# Tuning a minibinder against a plasmid maintenance system killer protein

The target is the plasmid maintenance system killer protein from Bacilli.

Target sequence: MKIYSTTKLLKILRSKELMNKRFGSKRGTLIQRRITEFKAADTLEDIKHLPPQRLHKLTGNRANEFAVNVNENYRIVFYALDVNDEITVNKHKAVSVYIKEVVDYHEA

Starting binder sequence: MSKKVKKSVRNILRTFIEDQDEIEKIIDSSSSDEELLEKLYKVVMSSDNEEAKKFKKMIEKYGGKLAMPEVVDEFLEKMQF

Here is the predicted structure of the unmutated complex.
């Protein structure tokens, strides 16, 4: 899948040094593993709802957002995008992602 | 309007606008690529966050407002893995 984000977050996610500084070495490695899994997937259906990814759709005022787990404390929150880069909640239609944030569960 | 320009502007506007319905209204109310790029320019110029500062610097680098197609392509490239 294509992966979009802000230029700021993408600069961090592309740099081992900035990832280690922002998230620490262990979390940085797990975040990069999730990124690699997104790159390898054809659609969001290829990302598992089981551990370690635990793909899930958010609820309430965030009902158009998905998350995957990094570890017990951190998740990647994103929009799933269709072929027109419009937001979809249908994993089968999702061919790209827009990463909004990498956050601690306790901060959400 | 071209599908490519719509996709590019949609993803760039997500940096500046949280309300995704507002983004789609901006796109749907535009009748040409030029009109859509004008609206994007106005959104960026009214913003003062770090992403807007980067976009403004690229506008200056490419020689001003008339270079918006080139700026959009470069900014979107920096938004992709």
């Amino acid at each position: 899948m294509k992966i979009y984000s802000t230029t700021k977050l993408l600069k961090i996610l592309r740099s081992k040094e900035l990832m280690n500084k922002r998230f620490g070495s262990k979390r940085g490695t797990l975040i990069q593993r999730r990124i690699t899994e997104f790159k390898a997937a054809d659609t969001l259906e290829d990302i598992k709802h089981l551990p370690p990814q635990r793909l899930h759709k958010l609820t309430g005022n965030r009902a158009n957002e998905f998350a995957v787990n990094v570890n017990e404390n951190y998740r990647i929150v994103f929009y799933a995008l269709d072929v027109n880069d419009e937001i979809t909640v249908n994993k089968h239609k999702a061919v790209s992602v827009y990463i909004k944030e990498v956050v601690d569960y306790h901060e959400a | 309007m071209s599908k490519k320009v719509k996709k590019s502007v949609r993803n760039i506007l997500r940096t500046f606008i949280e309300d995704q319905d507002e983004i789609e209204k901006i796109i749907d109310s535009s009748s040409s690529d030029e009109e859509l790029l004008e609206k994007l320019y106005k959104v960026v110029m009214s913003s003062d966050n770090e992403e807007a500062k980067k976009f403004k610097k690229m506008i200056e680098k490419y020689g001003g407002k008339l270079a918006m197609p080139e700026v959009v392509d470069e900014f979107l490239e920096k938004m992709q893995f």

Every structure and outcome here comes from computation rather than measurement.

## Round 1

Problem: Does binding survive the binder swaps K7Q+E24P+K54R+M79L intact?

Solution: No, predicted binding weakens sharply, and the binder cannot be placed reliably. In the starting design, Lys7, Lys54 and Met79 hydrogen-bond to target Val83, Thr7 and Ser5, respectively. Those bonds may suffer, or proline may distort binder helix 2. The starting design remains the parent sequence.

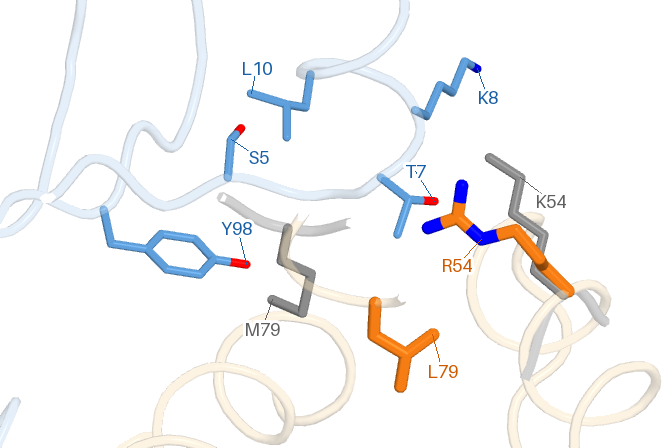
M79L and K54R are overlaid on the parent pose near target Ser5, Thr7 and Tyr98, with old side chains gray, new ones orange and target residues blue. In every panel, a dashed line is a polar contact in that particular model; the description keeps to bonds found in a majority of the models.

## Round 2

Problem: Does R10H+Q20M+E51N+Q80V leave affinity intact?

Solution: No, predicted affinity drops steeply, with no dependable pose. The parent's Glu51 hydrogen-bonds to the backbone of target Thr7 and Lys8, while its Arg10 lies against target Asp85 and Glu86. Shorter, largely uncharged replacements probably suit both sites less well.

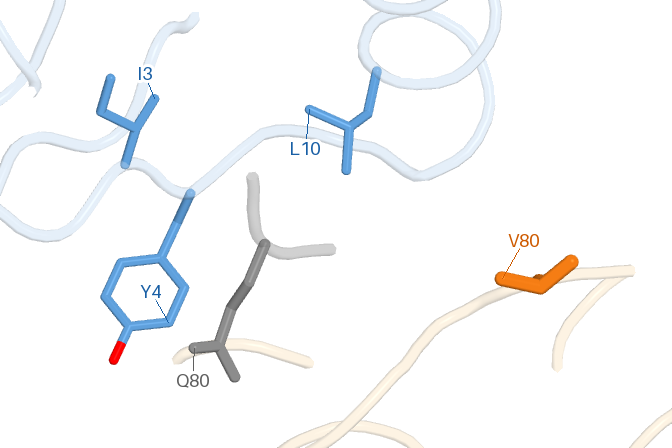
Q80V is overlaid on the parent pose near target Ile3, Tyr4 and Leu10.

## Round 3

Problem: What does I12L+T15L+Q20E+K78R do to binding?

Solution: It badly impairs predicted binding and leaves the pose uncertain. Leucine cannot reproduce binder Thr15's hydrogen bond to target Tyr98, and Q20E adds charge where the parent touches target Tyr79 and Ile87. Either could contribute.

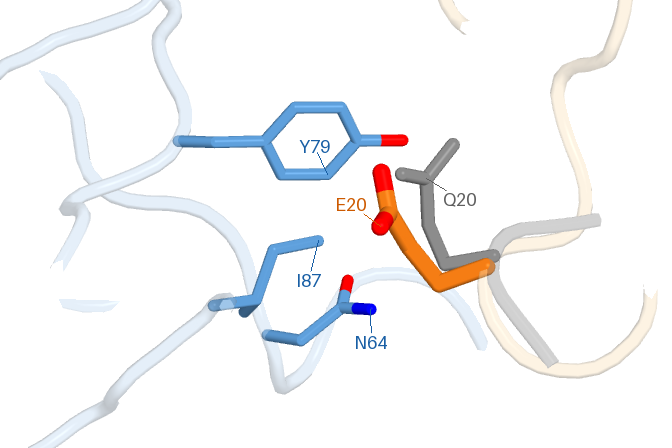
Q20E is overlaid on the parent pose near target Asn64, Tyr79 and Ile87.

## Round 4

Problem: Is the V44A+Q80R+F81Y variant a weaker or stronger partner?

Solution: Stronger, by prediction, and it becomes the parent sequence. Like the phenylalanine before it, binder Tyr81 nestles among target Ile3, Leu10, Leu13 and Ile35, but it adds a hydrogen bond to target Gln32. A ring with a polar tip plausibly suits this mostly hydrophobic pocket, though no swap is tested alone.

Binder Arg80 keeps glutamine's contacts, and Ala44 has no steady hold on the target. Elsewhere, binder Thr15 trades its hydrogen bond with target Tyr98 for packing.

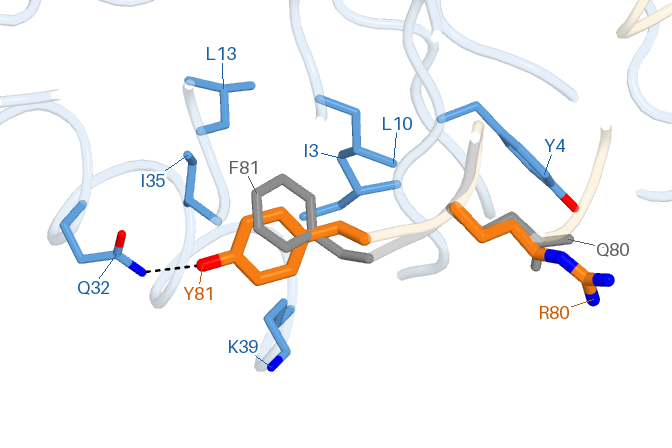
F81Y and Q80R appear with target Ile3, Tyr4, Leu10, Gln32 and Ile35.

## Round 5

Problem: Does binding survive K7R+Q20E+E24G+M79Q intact?

Solution: No, predicted binding weakens. Binder Arg7 lacks lysine's bond to the target Val83 backbone, and binder Glu20 loses touch with target Tyr79. Glycine removes a like-charge pairing with target Glu86 but may loosen its helix. An extra bond from binder Gln79 to target Ser5 apparently cannot compensate.

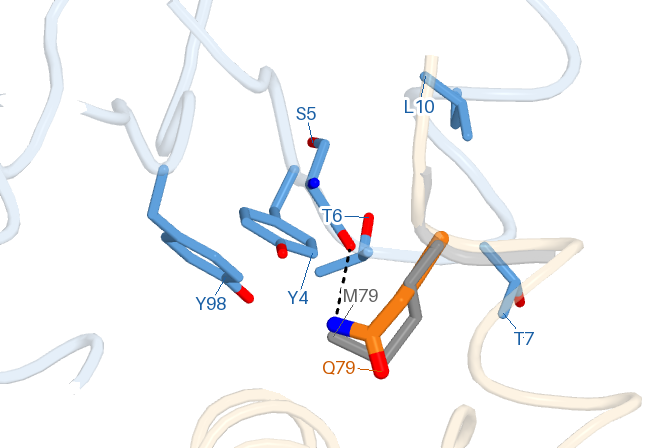
M79Q appears with target Tyr4, Ser5 and Tyr98.

## Round 6

Problem: Does R10N+R14M+E18W+E51D leave affinity intact?

Solution: No, computed affinity falls heavily, and no trustworthy complex emerges. The parent's Arg10 and Arg14 hydrogen-bond to the backbone of target Asn84 and Asp85. Removing both long, positive side chains from beside this acidic loop is a likely cost.

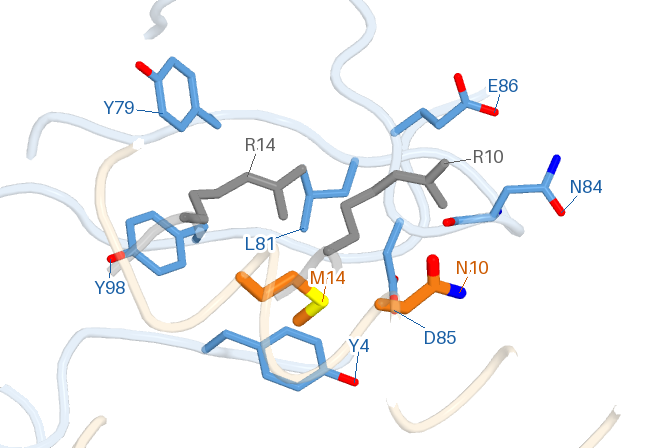
R14M and R10N are overlaid on the parent pose near target Asn84, Asp85, Glu86 and Tyr98.

## Round 7

Problem: What does R14H+E50Q+F75L+K78L do to binding?

Solution: It severely impairs modelled binding, leaving the geometry unresolved. Glutamine cannot keep binder Glu50's salt bridge to target Lys8, and histidine may fall short of target Asp85. The parent's Phe75 and Lys78 rest on target Thr7, so packing there may change too.

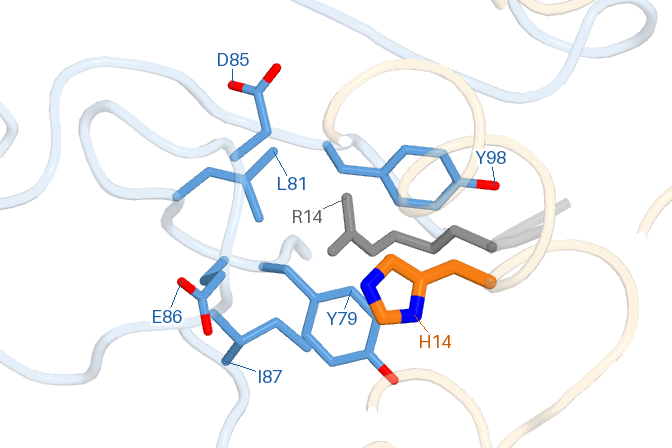
R14H is overlaid on the parent pose near target Tyr79, Asp85 and Tyr98.

## Round 8

Problem: Is the R14V+E24N+M79W+Y81K variant a weaker or stronger partner?

Solution: Much weaker, the prediction suggests, with no settled placement. Charged lysine seems a poor substitute for binder Tyr81 in the target's hydrophobic pocket. Valine also cannot supply binder Arg14's side-chain bond to target Asp85.

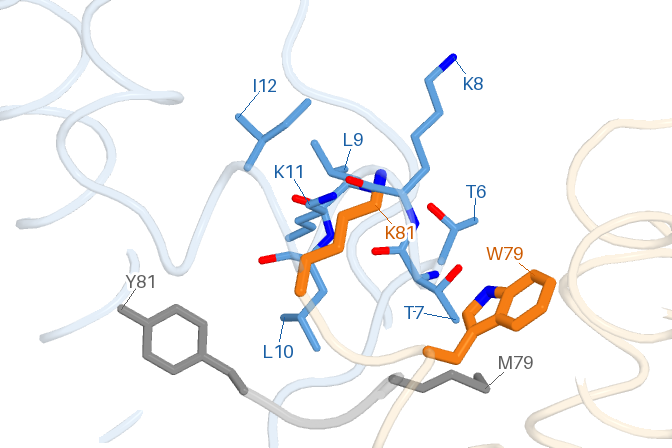
Y81K and M79W are overlaid on the parent pose near target Thr6, Thr7 and Leu10.

## Round 9

Problem: Does binding survive N11I+E51D+R80M+Y81F intact?

Solution: Yes, predicted binding is about the same, and the parent sequence stays. Binder Asp51 preserves glutamate's bonds to target Thr7 and Lys8, and binder Met80 still leans on target Tyr4. Binder Ile11 exchanges a bond to target Asp85 for contact with Tyr4, while binder Phe81 gives up the bond to target Gln32. Gains and losses may cancel.

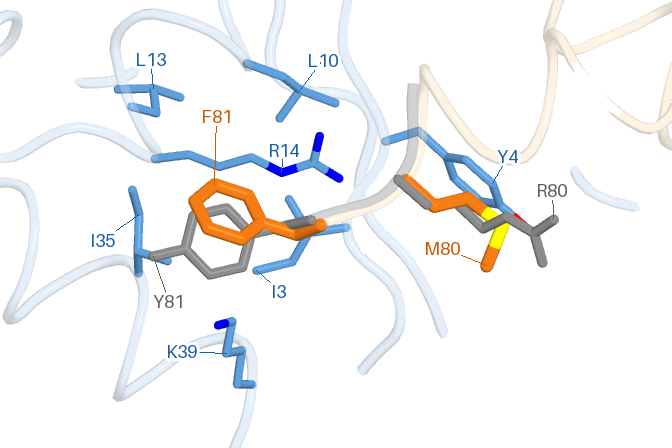
Y81F and R80M appear with target Ile3, Tyr4, Leu13 and Ile35.

## Round 10

Problem: Does N11I+R14Y+Q20P+K78L leave affinity intact?

Solution: Predicted affinity actually increases, and all four swaps enter the parent sequence. Binder Tyr14 retains arginine's contacts with target Tyr79, Tyr98 and the Asp85 backbone, and also reaches target Leu81 and Ile87. Its ring plausibly covers this hydrophobic patch while its hydroxyl supplies the hydrogen bond.

Binder Ile11 again picks up target Tyr4, while binder Pro20 and Leu78 keep their predecessors' contacts. Broader hydrophobic packing may explain the gain, but the credit belongs to the combination.

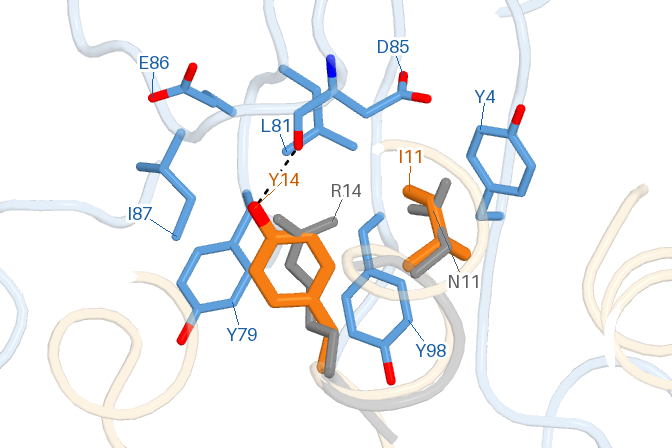
R14Y and N11I appear with target Tyr4, Tyr79, Leu81, Asp85 and Ile87.

## Round 11

Problem: What does Y14F+E51K+R80V do to binding?

Solution: It greatly impairs predicted binding, and no convincing pose remains. Phenylalanine lacks binder Tyr14's hydroxyl for bonding to target Asp85. E51K puts a positive donor where an acceptor met the backbone of target Thr7 and Lys8, a probable mismatch.

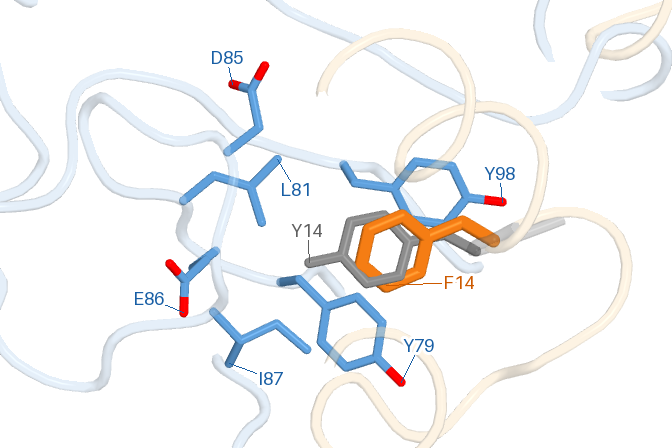
Y14F is overlaid on the parent pose near target Tyr79, Asp85 and Tyr98.

## Round 12

Problem: Is the K3R+I11V+E51M+F75W variant a weaker or stronger partner?

Solution: Far weaker, as modelled. Binder Met51 touches target Thr6 but loses all of glutamate's hydrogen bonds, and binder Lys54 and Leu78 let go of target Thr7. These losses seem to outweigh binder Arg3's new bonds to target Val83 and Asn84.

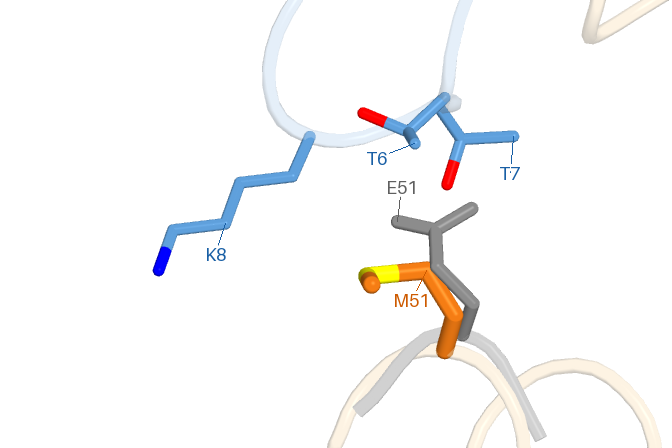
E51M appears with target Thr6, Thr7 and Lys8.

## Round 13

Problem: Does binding survive L78Q+M79S+R80W intact?

Solution: No, predicted binding weakens greatly. Binder Gln78 only grazes target Thr7, where leucine sat against it. Yet binder Ser79 and Trp80 keep their backbone bonds, and the tryptophan adds contact with target Lys2. The contacts do not explain so large a drop.

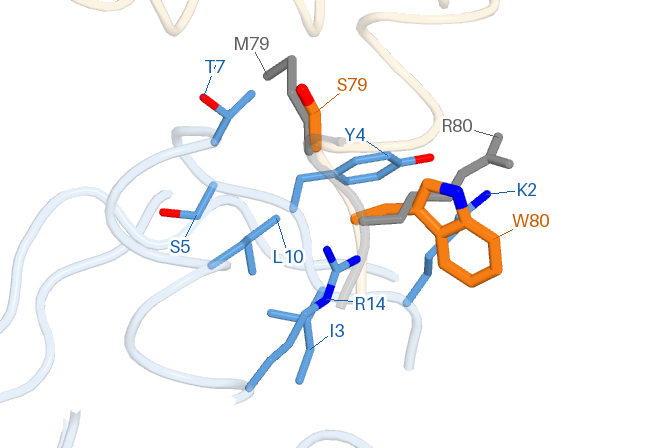
R80W and M79S appear with target Lys2, Tyr4, Ser5 and Arg14.

## Round 14

Problem: Does K7Q+E18R+K54F+R80Y leave affinity intact?

Solution: No, expected affinity drops sharply. Reversing binder Glu18's charge removes its salt bridge to target Lys100, and binder Phe54 touches target Thr7 without lysine's hydrogen bond. New contacts, including binder Tyr80 against target Lys2, apparently fail to offset this.

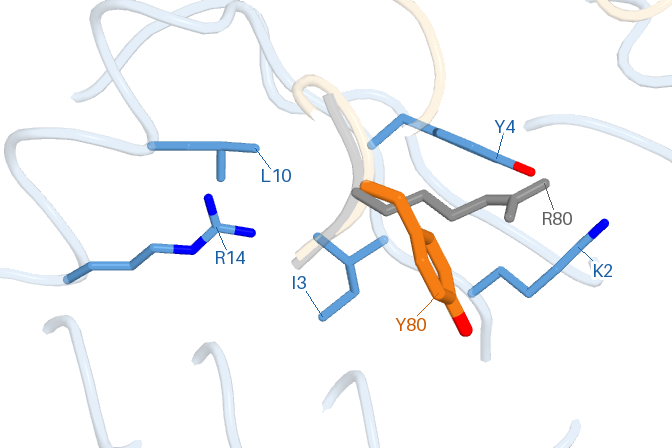
R80Y appears with target Lys2, Tyr4 and Arg14.

## Round 15

Problem: What does K3E+R10K+P20E do to binding?

Solution: It impairs predicted binding. Binder Lys10 keeps arginine's salt bridge to target Glu86 but loses contact with Asp85. Binder Glu20 gains a hydrogen bond to target Tyr79 yet sits near target Glu65, where repulsion may count against it.

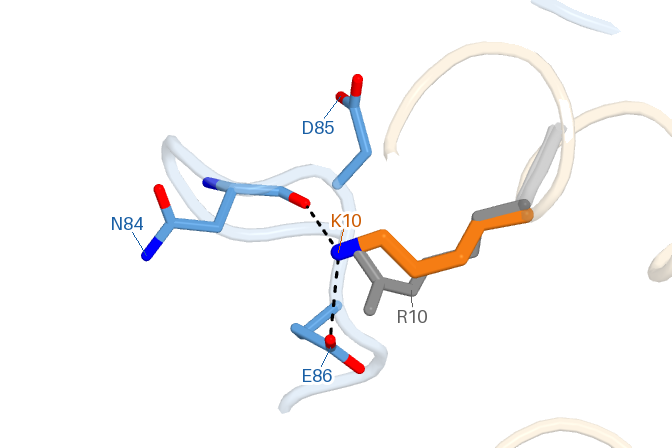
R10K appears with target Asn84, Asp85 and Glu86.

## Round 16

Problem: Is the K7L+E24N+K54Q+R80D variant a weaker or stronger partner?

Solution: Much weaker in the prediction, and differently docked. Binder Leu7 now meets target Ala40, and binder Asp80 meets target Leu30 and Arg34. Losing the lysines' bonds to target Val83 and Thr7 may help unseat the original arrangement.

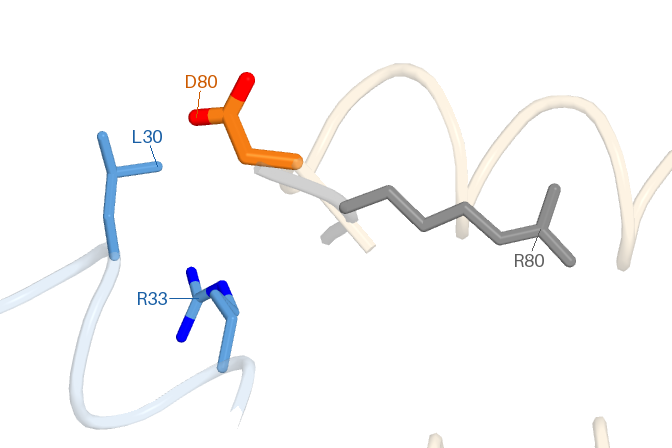
R80D appears near target Leu30 and Arg33, with the parent binder overlaid on the new pose.

## What this target wants

The best design comes from round 10 and carries N11I+R14Y+Q20P+V44A+K78L+Q80R+F81Y. It is predicted to bind far better than the start, with a confidently modelled interface.

Final sequence: MSKKVKKSVRIILYTFIEDPDEIEKIIDSSSSDEELLEKLYKVAMSSDNEEAKKFKKMIEKYGGKLAMPEVVDEFLELMRY

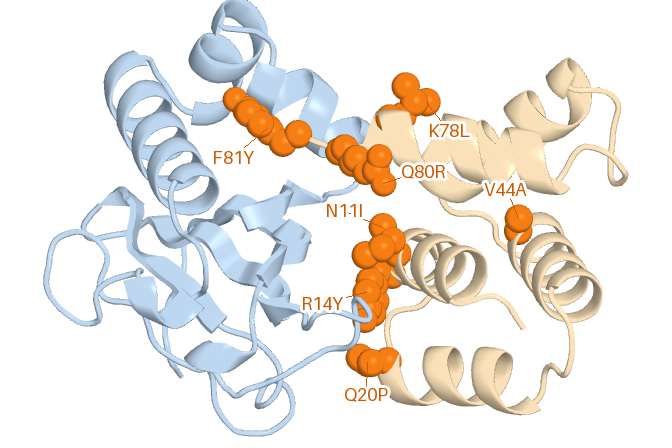
The final complex shows the target in pale blue and the binder in pale orange, with side chains changed from the start as orange spheres.

Because swaps always come in groups, individual preferences are inferences. The predictions favor two aromatic anchors on the binder. Tyr81 fills the target's pocket around Ile3, Leu10, Leu13 and Ile35 and bonds to Gln32, although phenylalanine also fits. Tyr14 covers target Tyr79, Leu81, Ile87 and Tyr98 while bonding to the Asp85 backbone, supported by nonpolar Ile11 and Pro20 on the binder.

They also favor a carboxylate at binder position 51, facing target Thr7 and Lys8, with binder Lys54 alongside. The binder's positive Lys7 and Arg10 suit the target's acidic loop, its Glu18 pairs with target Lys100, and its Met79 and Tyr81 backbones bond to target Ser5 and Ile3.

The predictions disfavor combinations that remove the binder's carboxylate at 51, put glutamate at 20 or lysine at 81, or replace Lys7, Arg10, Lys54 or Met79. At binder position 14, only arginine and tyrosine appear in favored designs, suggesting a need for a hydrogen-bond donor with long reach.